Target, a RidA family protein from Pseudomonadota: MTLQKKLHRSGPYADLFSQGVQVDNTLYLAGQVGMDDSGSIPDDLLSQMTLAYQNVASVLAEFGAGMDNIVDETWFVTDVNDCMAQVEALFTQRHMIYGKAPEVSQTLVQIGALVDPALKIEIKCIAVLG

Starting antibody Fv, with the heavy chain (HC) and light chain (LC) each numbered sequentially: VH: QVQLQESGPGLVAPSQSLSITCTVSGFSLTDYSMNWVRQPPGKGLEWLGMILFDGSTSYNSALKSRLSISKDNSKSQVFLKMNSLHTDDTARYYCARGLVGSGSYWGQGTTLTVSS VL: DIVLTQSPASLSASVGETVTITCRASGNVNNILAWYQQKQGKSPQLLVYYTNFLADGVPSRFSGSGSGTQYSLKINSLQPDDFGSYYCQHSYYNRVTFGGGTKLEIK

A model of the two together, with the target as the first chain:
């Protein structure tokens, strides 16, 4: 069986890797960070998480998919204690972003660093087309 | 499919209490958060509060002392209660699902008139 | 809480014209800004979410833009069906705020 890949490349790292890769009905998304179209990074974790999800949604849209197609996500955070101190606000906003209680598996882990020291979170998702 | 329908008393005297029910179908209240929004005649939309899927609540700061939102998941009903009514509370009252992201469903609203 | 200030409060325009409605936030809303359309006697309907994503079924002549505290809804080539009121809306965690509205009248 020959593996058929549908690729999408955008943003500042488009020359280095694909931001989305589709194989059959499965989408593998590159991790997204809390950076807007101008390259600005909000200071607070909640705003960064919100922008990261908006960036996930933008890549999904290139494949005709939406947030309801996500089945798995990983949160890479630079400070798990800061994250847990505001977990109610973060997960309430996440629920609102998905539009309902998300039907996704999740991993939340602390890491040593992200590519820019201002970044507090990166979100990696896998989605399935219906 | 997804349907939201408000029902309430229509006319209430000042200083009394309002109780409005939002009955939903096509989805579970254990999966979705619900909002109350009102609109006085000829005026804009005013968010009153929400009840999250887990039952926690949040209210408009200016109205918080007079508002209570609750739900009954098994009956698919969300309740808005407002005490100490004034004539300024005359409005059409809506329940709504999804005021974040791509999905938004609103009831047709129910009119409350607060008058002597 | 965030306060959203819309301008203009009302405007009239002819079919085929392009109009822009603005929404200014009292603080940075980080692109979490939606636009609703409400026709006379009807419930509000979502047009745009996250600043510039069109809701399902919304024509491409509608577009949203902005960042930080300044946001706009642009309607190209106005159609008769576009008259009504428009509201911007922001939500953050467990808080929701609407703008004061803009009434669009078509001649």
């Amino acid at each position: 069986m020959t593996l058929q890949k549908k690729l999408h490349r955008s943003g500042p790292y488009a020359d280095l890797f694909s931001q989305g890769v589709q194989v059959d009905n499965t989408l593998y998304l590159a991790g997204q960070v809390g950076m807007d179209d101008s390259g600005s990074i909000p200071d607070d974790l909640l705003s960064q998480m919100t922008l990261a999800y908006q960036n996930v949604a933008s890549v999904l849209a290139e494949f005709g998919a939406g947030m309801d197609n996500i089945v798995d996500e990983t949160w890479f955070v630079t400070d798990v204690n800061d994250c847990m101190a505001q977990v109610e606000a973060l997960f309430t906003q996440r629920h609102m972003i998905y539009g309902k209680a998300p039907e996704v598996s999740q991993t939340l882990v602390q890491i040593g660093a992200l590519v820019d020291p201002a970044l507090k979170i990166e979100i990696k998702c896998i989605a399935v087309l219906g | 499919q997804v349907q939201l329908q408000e029902s309430g008393p229509g006319l209430v005297a000042p200083s009394q209490s309002l109780s409005i029910t939002c009955t939903v179908s096509g989805f579970s209240l254990t999966d979705y958060s619900m909002n109350w929004v009102r609109q006085p005649p000829g005026k804009g939309l005013e968010w009153l509060g929400m009840i999250l899927f887990d039952g926690s609540t949040s209210y408009n700061s200016a109205l918080k002392s007079r508002l209570s939102i609750s739900k009954d998941n098994s009956k698919s009903q969300v309740f808005l209660k407002m005490n100490s009514l004034h004539t300024d509370d005359t409005a059409r009252y809506y329940c709504a699902r999804g005021l974040v992201g791509s999905g938004s469903y609103w009831g047709q609203g129910t009119t409350l008139t607060v008058s002597s | 809480d965030i306060v959203l200030t819309q301008s203009p409060a009302s405007l009239s325009a002819s079919v085929g014209e392009t109009v822009t409605i603005t929404c200014r936030a009292s603080g940075n809303v980080n692109n979490i800004l939606a636009w609703y359309q409400q026709k006379q006697g009807k419930s509000p309907q979502l047009l745009v979410y996250y600043t510039n994503f069109l809701a399902d079924g919304v024509p491409s002549r509608f577009s949203g833009s902005g960042s930080g505290t300044q946001y706009s809804l642009k309607i190209n080539s106005l159609q008769p069906d576009d008259f009504g009121s428009y509201y911007c809306q922001h939500s953050y965690y467990n808080r929701v705020t609407f703008g004061g509205g803009t009434k669009l009248e078509i001649k």

Every structure and outcome here is a computed prediction, and no binding was measured.

## HC Leu52

What's the binding verdict on HC L52A? Very unfavorable, with much weaker binding predicted than for the starting design. Leu52, in CDR-H2, rests against Thr92 on a target helix. With alanine there, the complex has no reliable modelled pose. The lone methyl group is probably too short to fill the space leucine occupies.

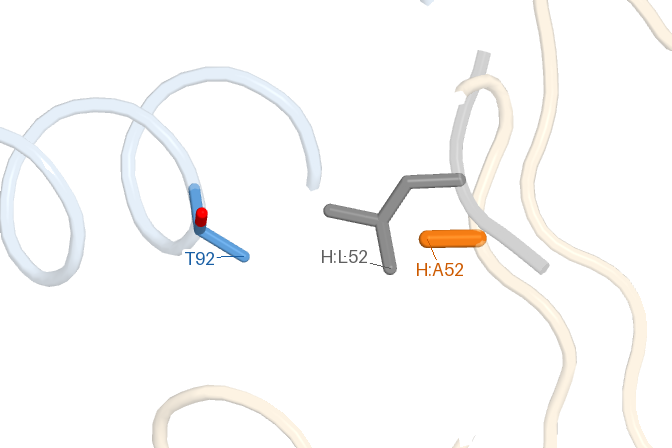
HC L52A near target Thr92, with the old side chain gray, the new one orange and the target blue. Here and below, any dashes link polar atoms that lie close in one sampled model; the text goes by what most predictions agree on, which may be fewer bonds.

## HC Val100

Does HC V100E make a better binder than the starting design? Yes, the prediction is better, and it becomes the best design so far. Valine and glutamate at this CDR-H3 position both touch target Met96, which glutamate can do through the carbon stem of its side chain. Elsewhere, HC Met50 leaves Met96, and backbone hydrogen bonds disappear from HC Asp31 to target Ala101 and from LC Tyr50 to target Gln54. These contacts don't explain the gain.

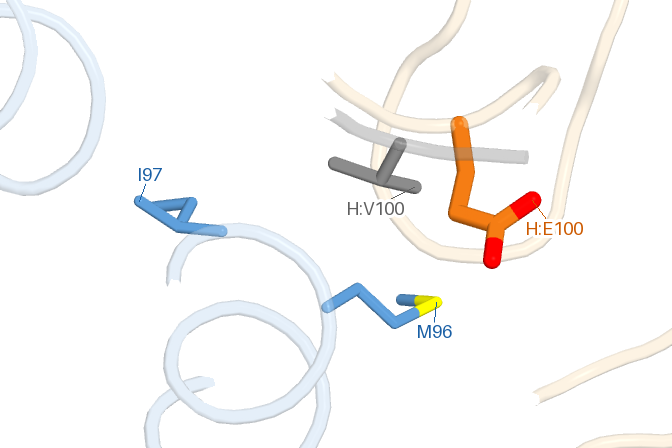
HC V100E beside target Met96 and Ile97.

## LC Tyr92

How is binding affected by LC Y92D? Very negatively, in the prediction. Tyr92, in CDR-L3, hydrogen bonds to target Asp44 and leans on target Leu46, while the aspartate variant finds no dependable pose. Removing the ring and putting a negative charge near Asp44 could both contribute.

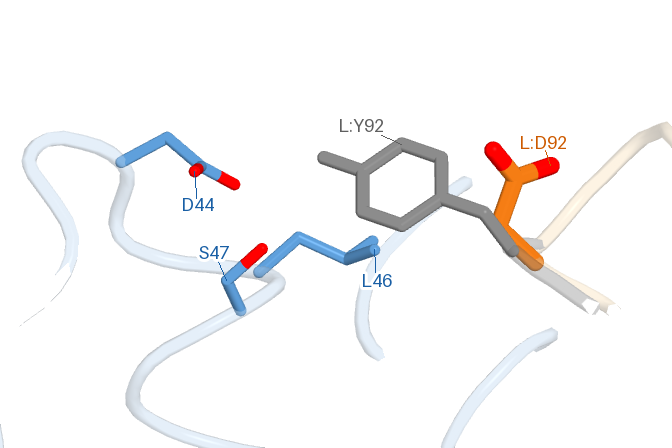
LC Y92D laid onto the earlier design's pose, with target Asp44, Leu46 and Ser47.

## LC Asn30

Does LC N30D raise binding? It doesn't; predicted binding falls steeply. Asn30, in CDR-L1, lies against target Pro42 and Leu51, and the variant cannot be placed with confidence. Aspartate is nearly the same shape as asparagine, so charge is the likelier problem: a carboxylate suits neither these nonpolar neighbors nor the target's nearby Asp44.

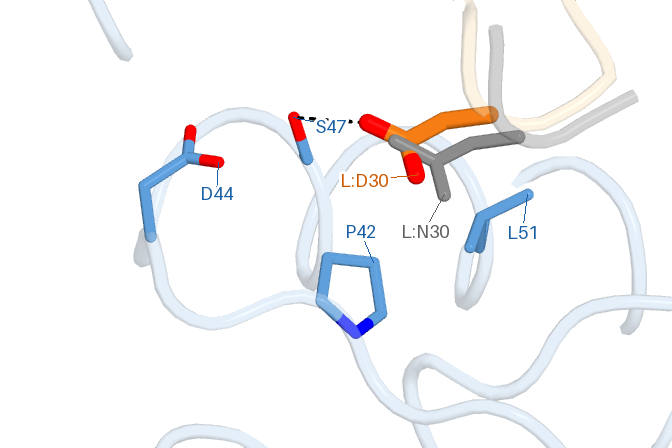
LC N30D with target Pro42, Asp44, Ser47 and Leu51.

## HC Asp31

Would HC D31Y compromise the binder's hold on the target? Yes, and severely, according to the prediction. Asp31, in CDR-H1, makes a backbone hydrogen bond with target His95 and sits against target Lys100. Tyrosine leaves the pose uncertain. Its bulky, neutral ring may fit poorly where an acidic side chain can complement the lysine.

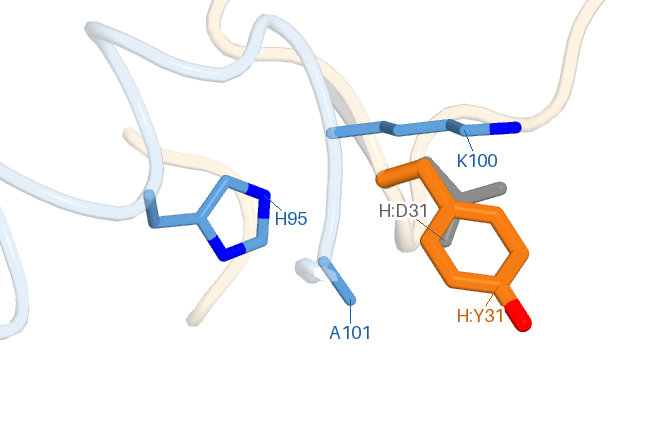
HC D31Y laid onto the earlier design's pose, with target His95, Lys100 and Ala101.

## LC Phe53

What's LC F53V likely to do to binding? It is expected to diminish it greatly. The ring of this CDR-L2 residue covers Gln54 and Ser58 along a target helix, and no trustworthy pose emerges with valine. Both side chains are hydrophobic, which suggests that reach and a broad face are what count here.

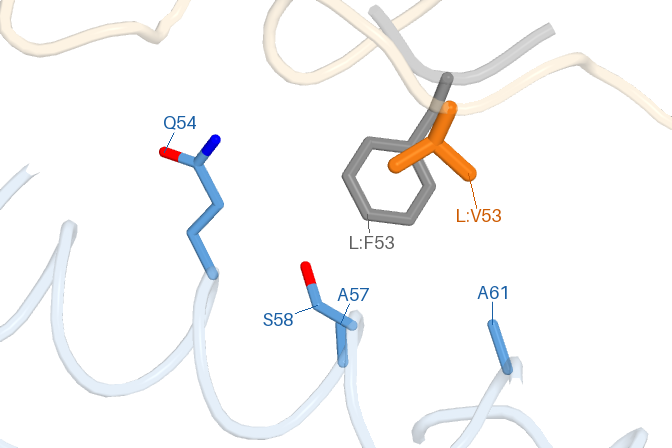
LC F53V with target Gln54, Ala57, Ser58 and Ala61.

## HC Ser33

What's the verdict on HC S33Y? Favorable, with stronger predicted binding, so it joins V100E in the best design so far. Ser33, in CDR-H1, only grazes target Met96, whereas tyrosine settles against it. Aromatic rings pair well with methionine, and this one probably fills space that serine leaves empty.

Nearby, HC Met50 returns to Met96, HC Leu52 meets target Thr92, and HC Asp31 regains its backbone bond to target Ala101. HC Glu100 loses its contact with Met96.

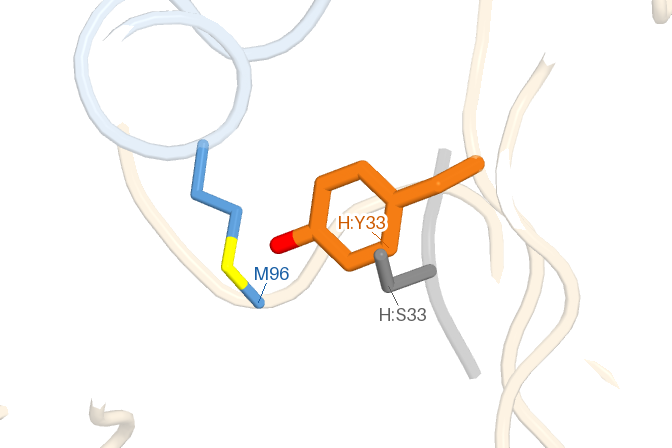
HC S33Y beside target Met96.

## HC Phe53

Is the HC F53L variant a better binder than the best design so far? No, it is predicted to bind worse. Phe53, in CDR-H2, lies against target His95, and leucine keeps that contact. The difference may be in its quality, since a flat aromatic ring can meet histidine in ways a branched aliphatic chain cannot.

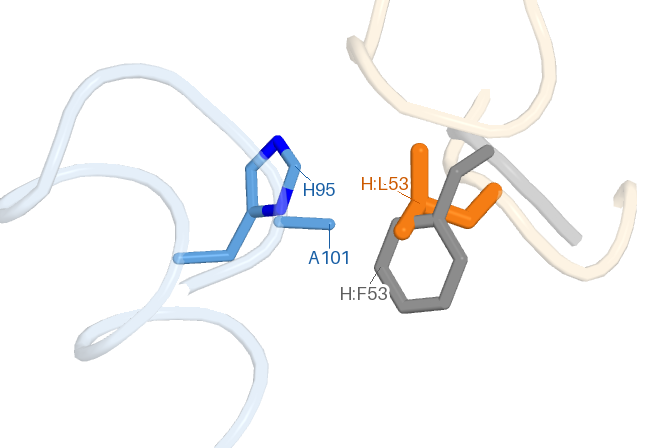
HC F53L with target His95 and Ala101.

## HC Gly98

How does binding respond to HC G98I? Predicted binding drops sharply. Gly98, at the base of CDR-H3, has no lasting contact with the target, yet the isoleucine variant yields no convincing pose. The cause may lie within the antibody, where a bulky, branched residue could crowd its neighbors or reshape the loop.

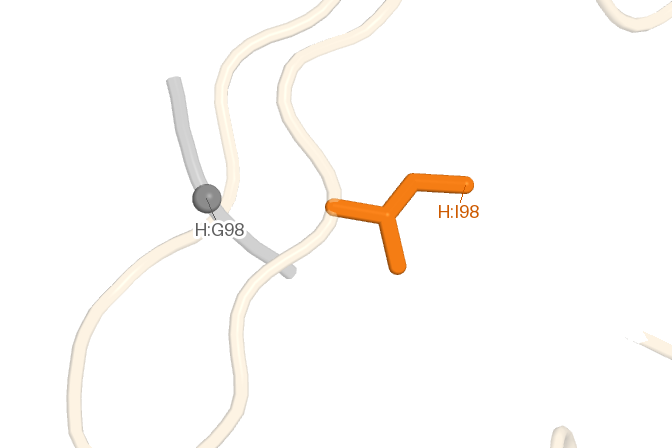
HC G98I, with no target residue close enough to be drawn.

## HC Tyr32

Does HC Y32N raise binding? No, it lowers it in the model. Tyr32, in CDR-H1, presses against Gly99 and Lys100 in a target loop. Asparagine merely brushes those residues and target His95. The smaller amide seems a poor substitute for a ring that can lie along the backbone and the lysine's carbon chain.

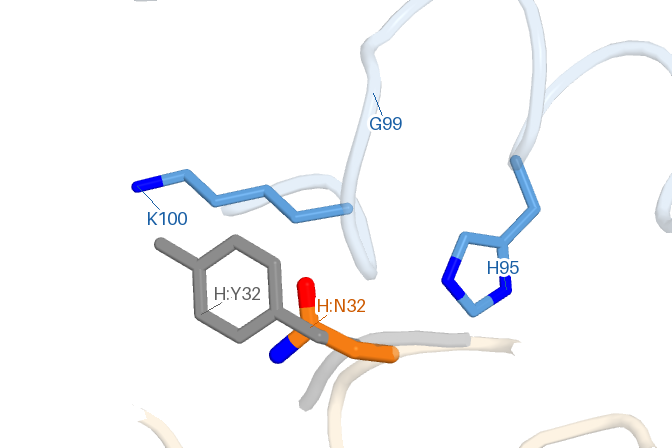
HC Y32N with target His95, Gly99 and Lys100.

## LC Tyr93

Would LC Y93I loosen the binder's hold? Yes, the modelled hold weakens. Tyr93, in CDR-L3, contacts target Ala89 and Thr92 and makes a backbone hydrogen bond with target Gln93. Isoleucine keeps the bond and the Thr92 contact but trades Ala89 for target Leu46. Meanwhile, HC Leu52 slips off Thr92, and LC Tyr50 no longer rests on target Gln54. Isoleucine's branching close to the backbone may subtly alter how the loop sits.

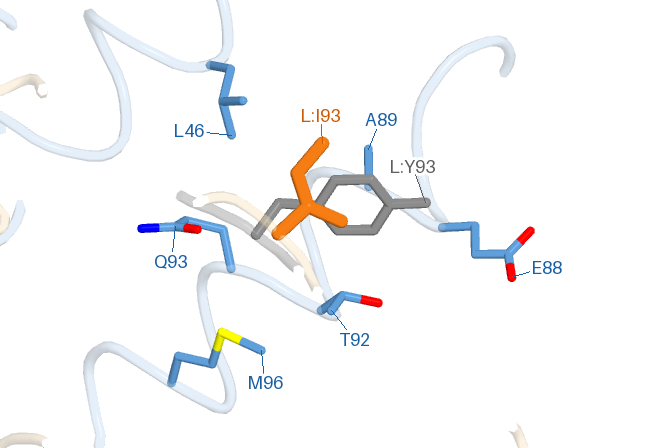
LC Y93I with target Leu46, Glu88, Ala89, Thr92, Gln93 and Met96.

## LC Tyr93 again

What's LC Y93Q likely to do to binding? It is predicted to enhance it, and the change is carried forward. Glutamine gives up tyrosine's contacts with target Ala89 and Thr92, reaches target Leu46 and keeps the backbone bond to target Gln93. LC Asn30 now touches target Thr50, while LC Tyr50 bonds to the Thr50 backbone and meets target Tyr53.

Isoleucine also reaches Leu46, and both variants lose the contact between HC Leu52 and Thr92, so neither feature separates them. Flexible glutamine may instead let the light chain seat better against the helix carrying Thr50.

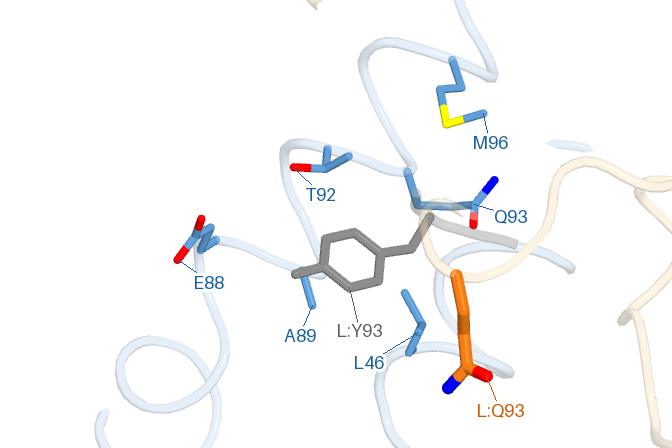
LC Y93Q with target Leu46, Glu88, Ala89, Thr92, Gln93 and Met96.

## LC Tyr92 revisited

What's the verdict on LC Y92D now that S33Y and Y93Q are in place? Unfavorable, with weaker binding predicted. Tyr92 here contacts target Leu46, Thr50 and Gln93 and hydrogen bonds to target Ser47. Aspartate only skims target Gln93 and Met96.

LC Tyr50 also loses its contact with target Tyr53 and its bonds to the Thr50 and Gln54 backbones. Gains at HC Asp31, HC Tyr32 and LC Gln93 apparently don't compensate. In both settings, a short acid seems unable to replace this ring.

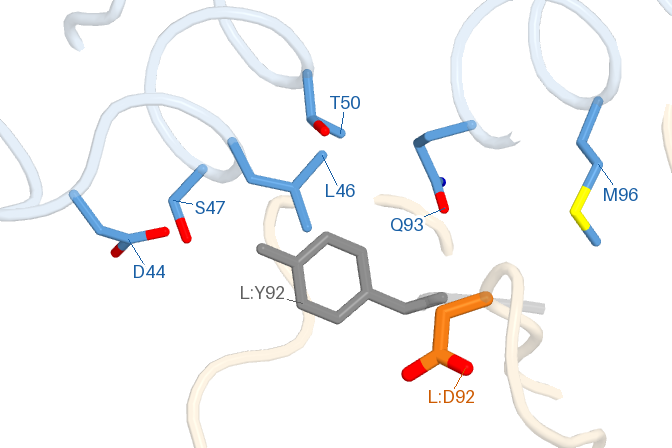
LC Y92D with target Asp44, Leu46, Ser47, Thr50, Gln93 and Met96.

## HC Ser56

Does HC S56K improve on the best design so far? No, predicted binding is about equal, and serine stays. Ser56, in CDR-H2, has no consistent target contact, while lysine forms a salt bridge with target Glu88. If that pair is exposed, its attraction may just offset the cost of displacing water and restraining a flexible side chain.

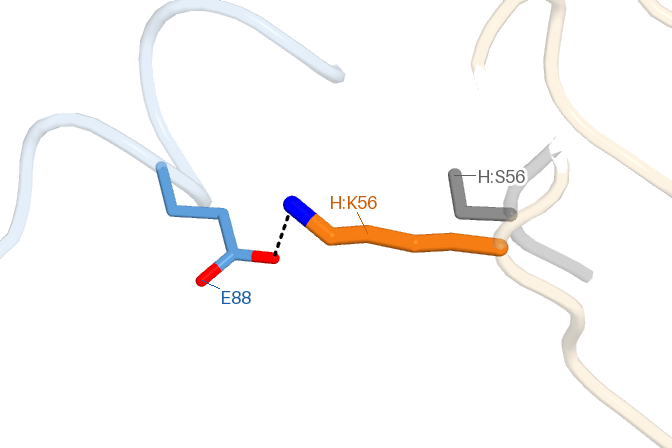
HC S56K beside target Glu88.

## HC Asp31, LC Asn31 and LC Tyr50

How is binding affected by HC D31E + LC N31K + LC Y50F? Positively, in the prediction, and all three changes are kept.

HC Glu31 preserves aspartate's backbone bond to target Ala101, though its charge comes close to the like charge of target Glu103. In CDR-L1, Lys31 loses asparagine's hydrogen bond to target Gln54, still lies against Leu51 and Gln54, and adds a salt bridge to target Asp37. In CDR-L2, Phe50 lacks the hydroxyl and loses tyrosine's bonds to the target backbone at Thr50 and Gln54. It keeps its own backbone bond to Gln54 and its contacts with target Tyr53, Gln54 and Ile97.

Elsewhere, HC Leu52 returns to target Thr92, and LC Asn52 bonds to Gln54. The salt bridge is a plausible contributor, but no change is tested alone, so none can take the credit.

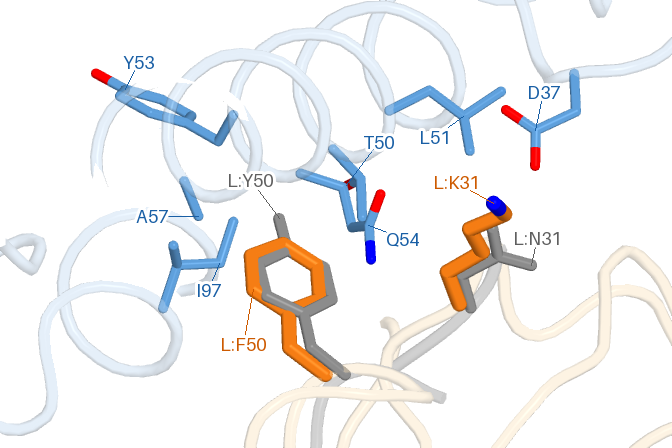
LC Y50F + N31K with target Asp37, Thr50, Leu51, Tyr53, Gln54, Ala57 and Ile97.

## What does this target want from a binder?

The best design overall carries HC D31E + S33Y + V100E and LC N31K + Y50F + Y93Q. It has a confidently modelled interface and is predicted to bind far better than the start.

Its sequence: VH: QVQLQESGPGLVAPSQSLSITCTVSGFSLTEYYMNWVRQPPGKGLEWLGMILFDGSTSYNSALKSRLSISKDNSKSQVFLKMNSLHTDDTARYYCARGLEGSGSYWGQGTTLTVSS VL: DIVLTQSPASLSASVGETVTITCRASGNVNKILAWYQQKQGKSPQLLVYFTNFLADGVPSRFSGSGSGTQYSLKINSLQPDDFGSYYCQHSYQNRVTFGGGTKLEIK

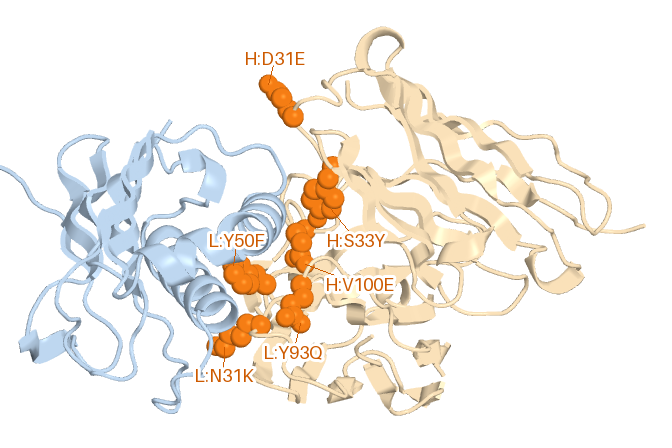
The whole final complex, with the target pale blue, the binder pale orange and side chains that differ from the start as orange spheres.

On the heavy chain, the predictions favor aromatic rings at Tyr32 against target Lys100, Tyr33 against target Met96 and Phe53 against target His95. They also favor leucine's reach at position 52, toward target Thr92. Glutamate is preferred to valine at 100 for unclear reasons, and an acidic residue at 31 is compatible with the backbone bond to target Ala101.

On the light chain, they favor the rings of Phe53 and Tyr92 along the target helix running from Leu46 to Ala61, neutral Asn30 near target Ser47 and Leu51, and glutamine over tyrosine or isoleucine at 93. LC Lys31, facing target Asp37, and LC Phe50, against target Tyr53 and Ile97, are supported only together with HC Glu31.

The predictions argue against aspartate at LC 30 or 92, tyrosine at HC 31, bulk at HC Gly98, and smaller side chains at HC 32, 52 and 53 or LC 53. A new salt bridge alone, as from HC 56 to target Glu88, need not improve predicted binding.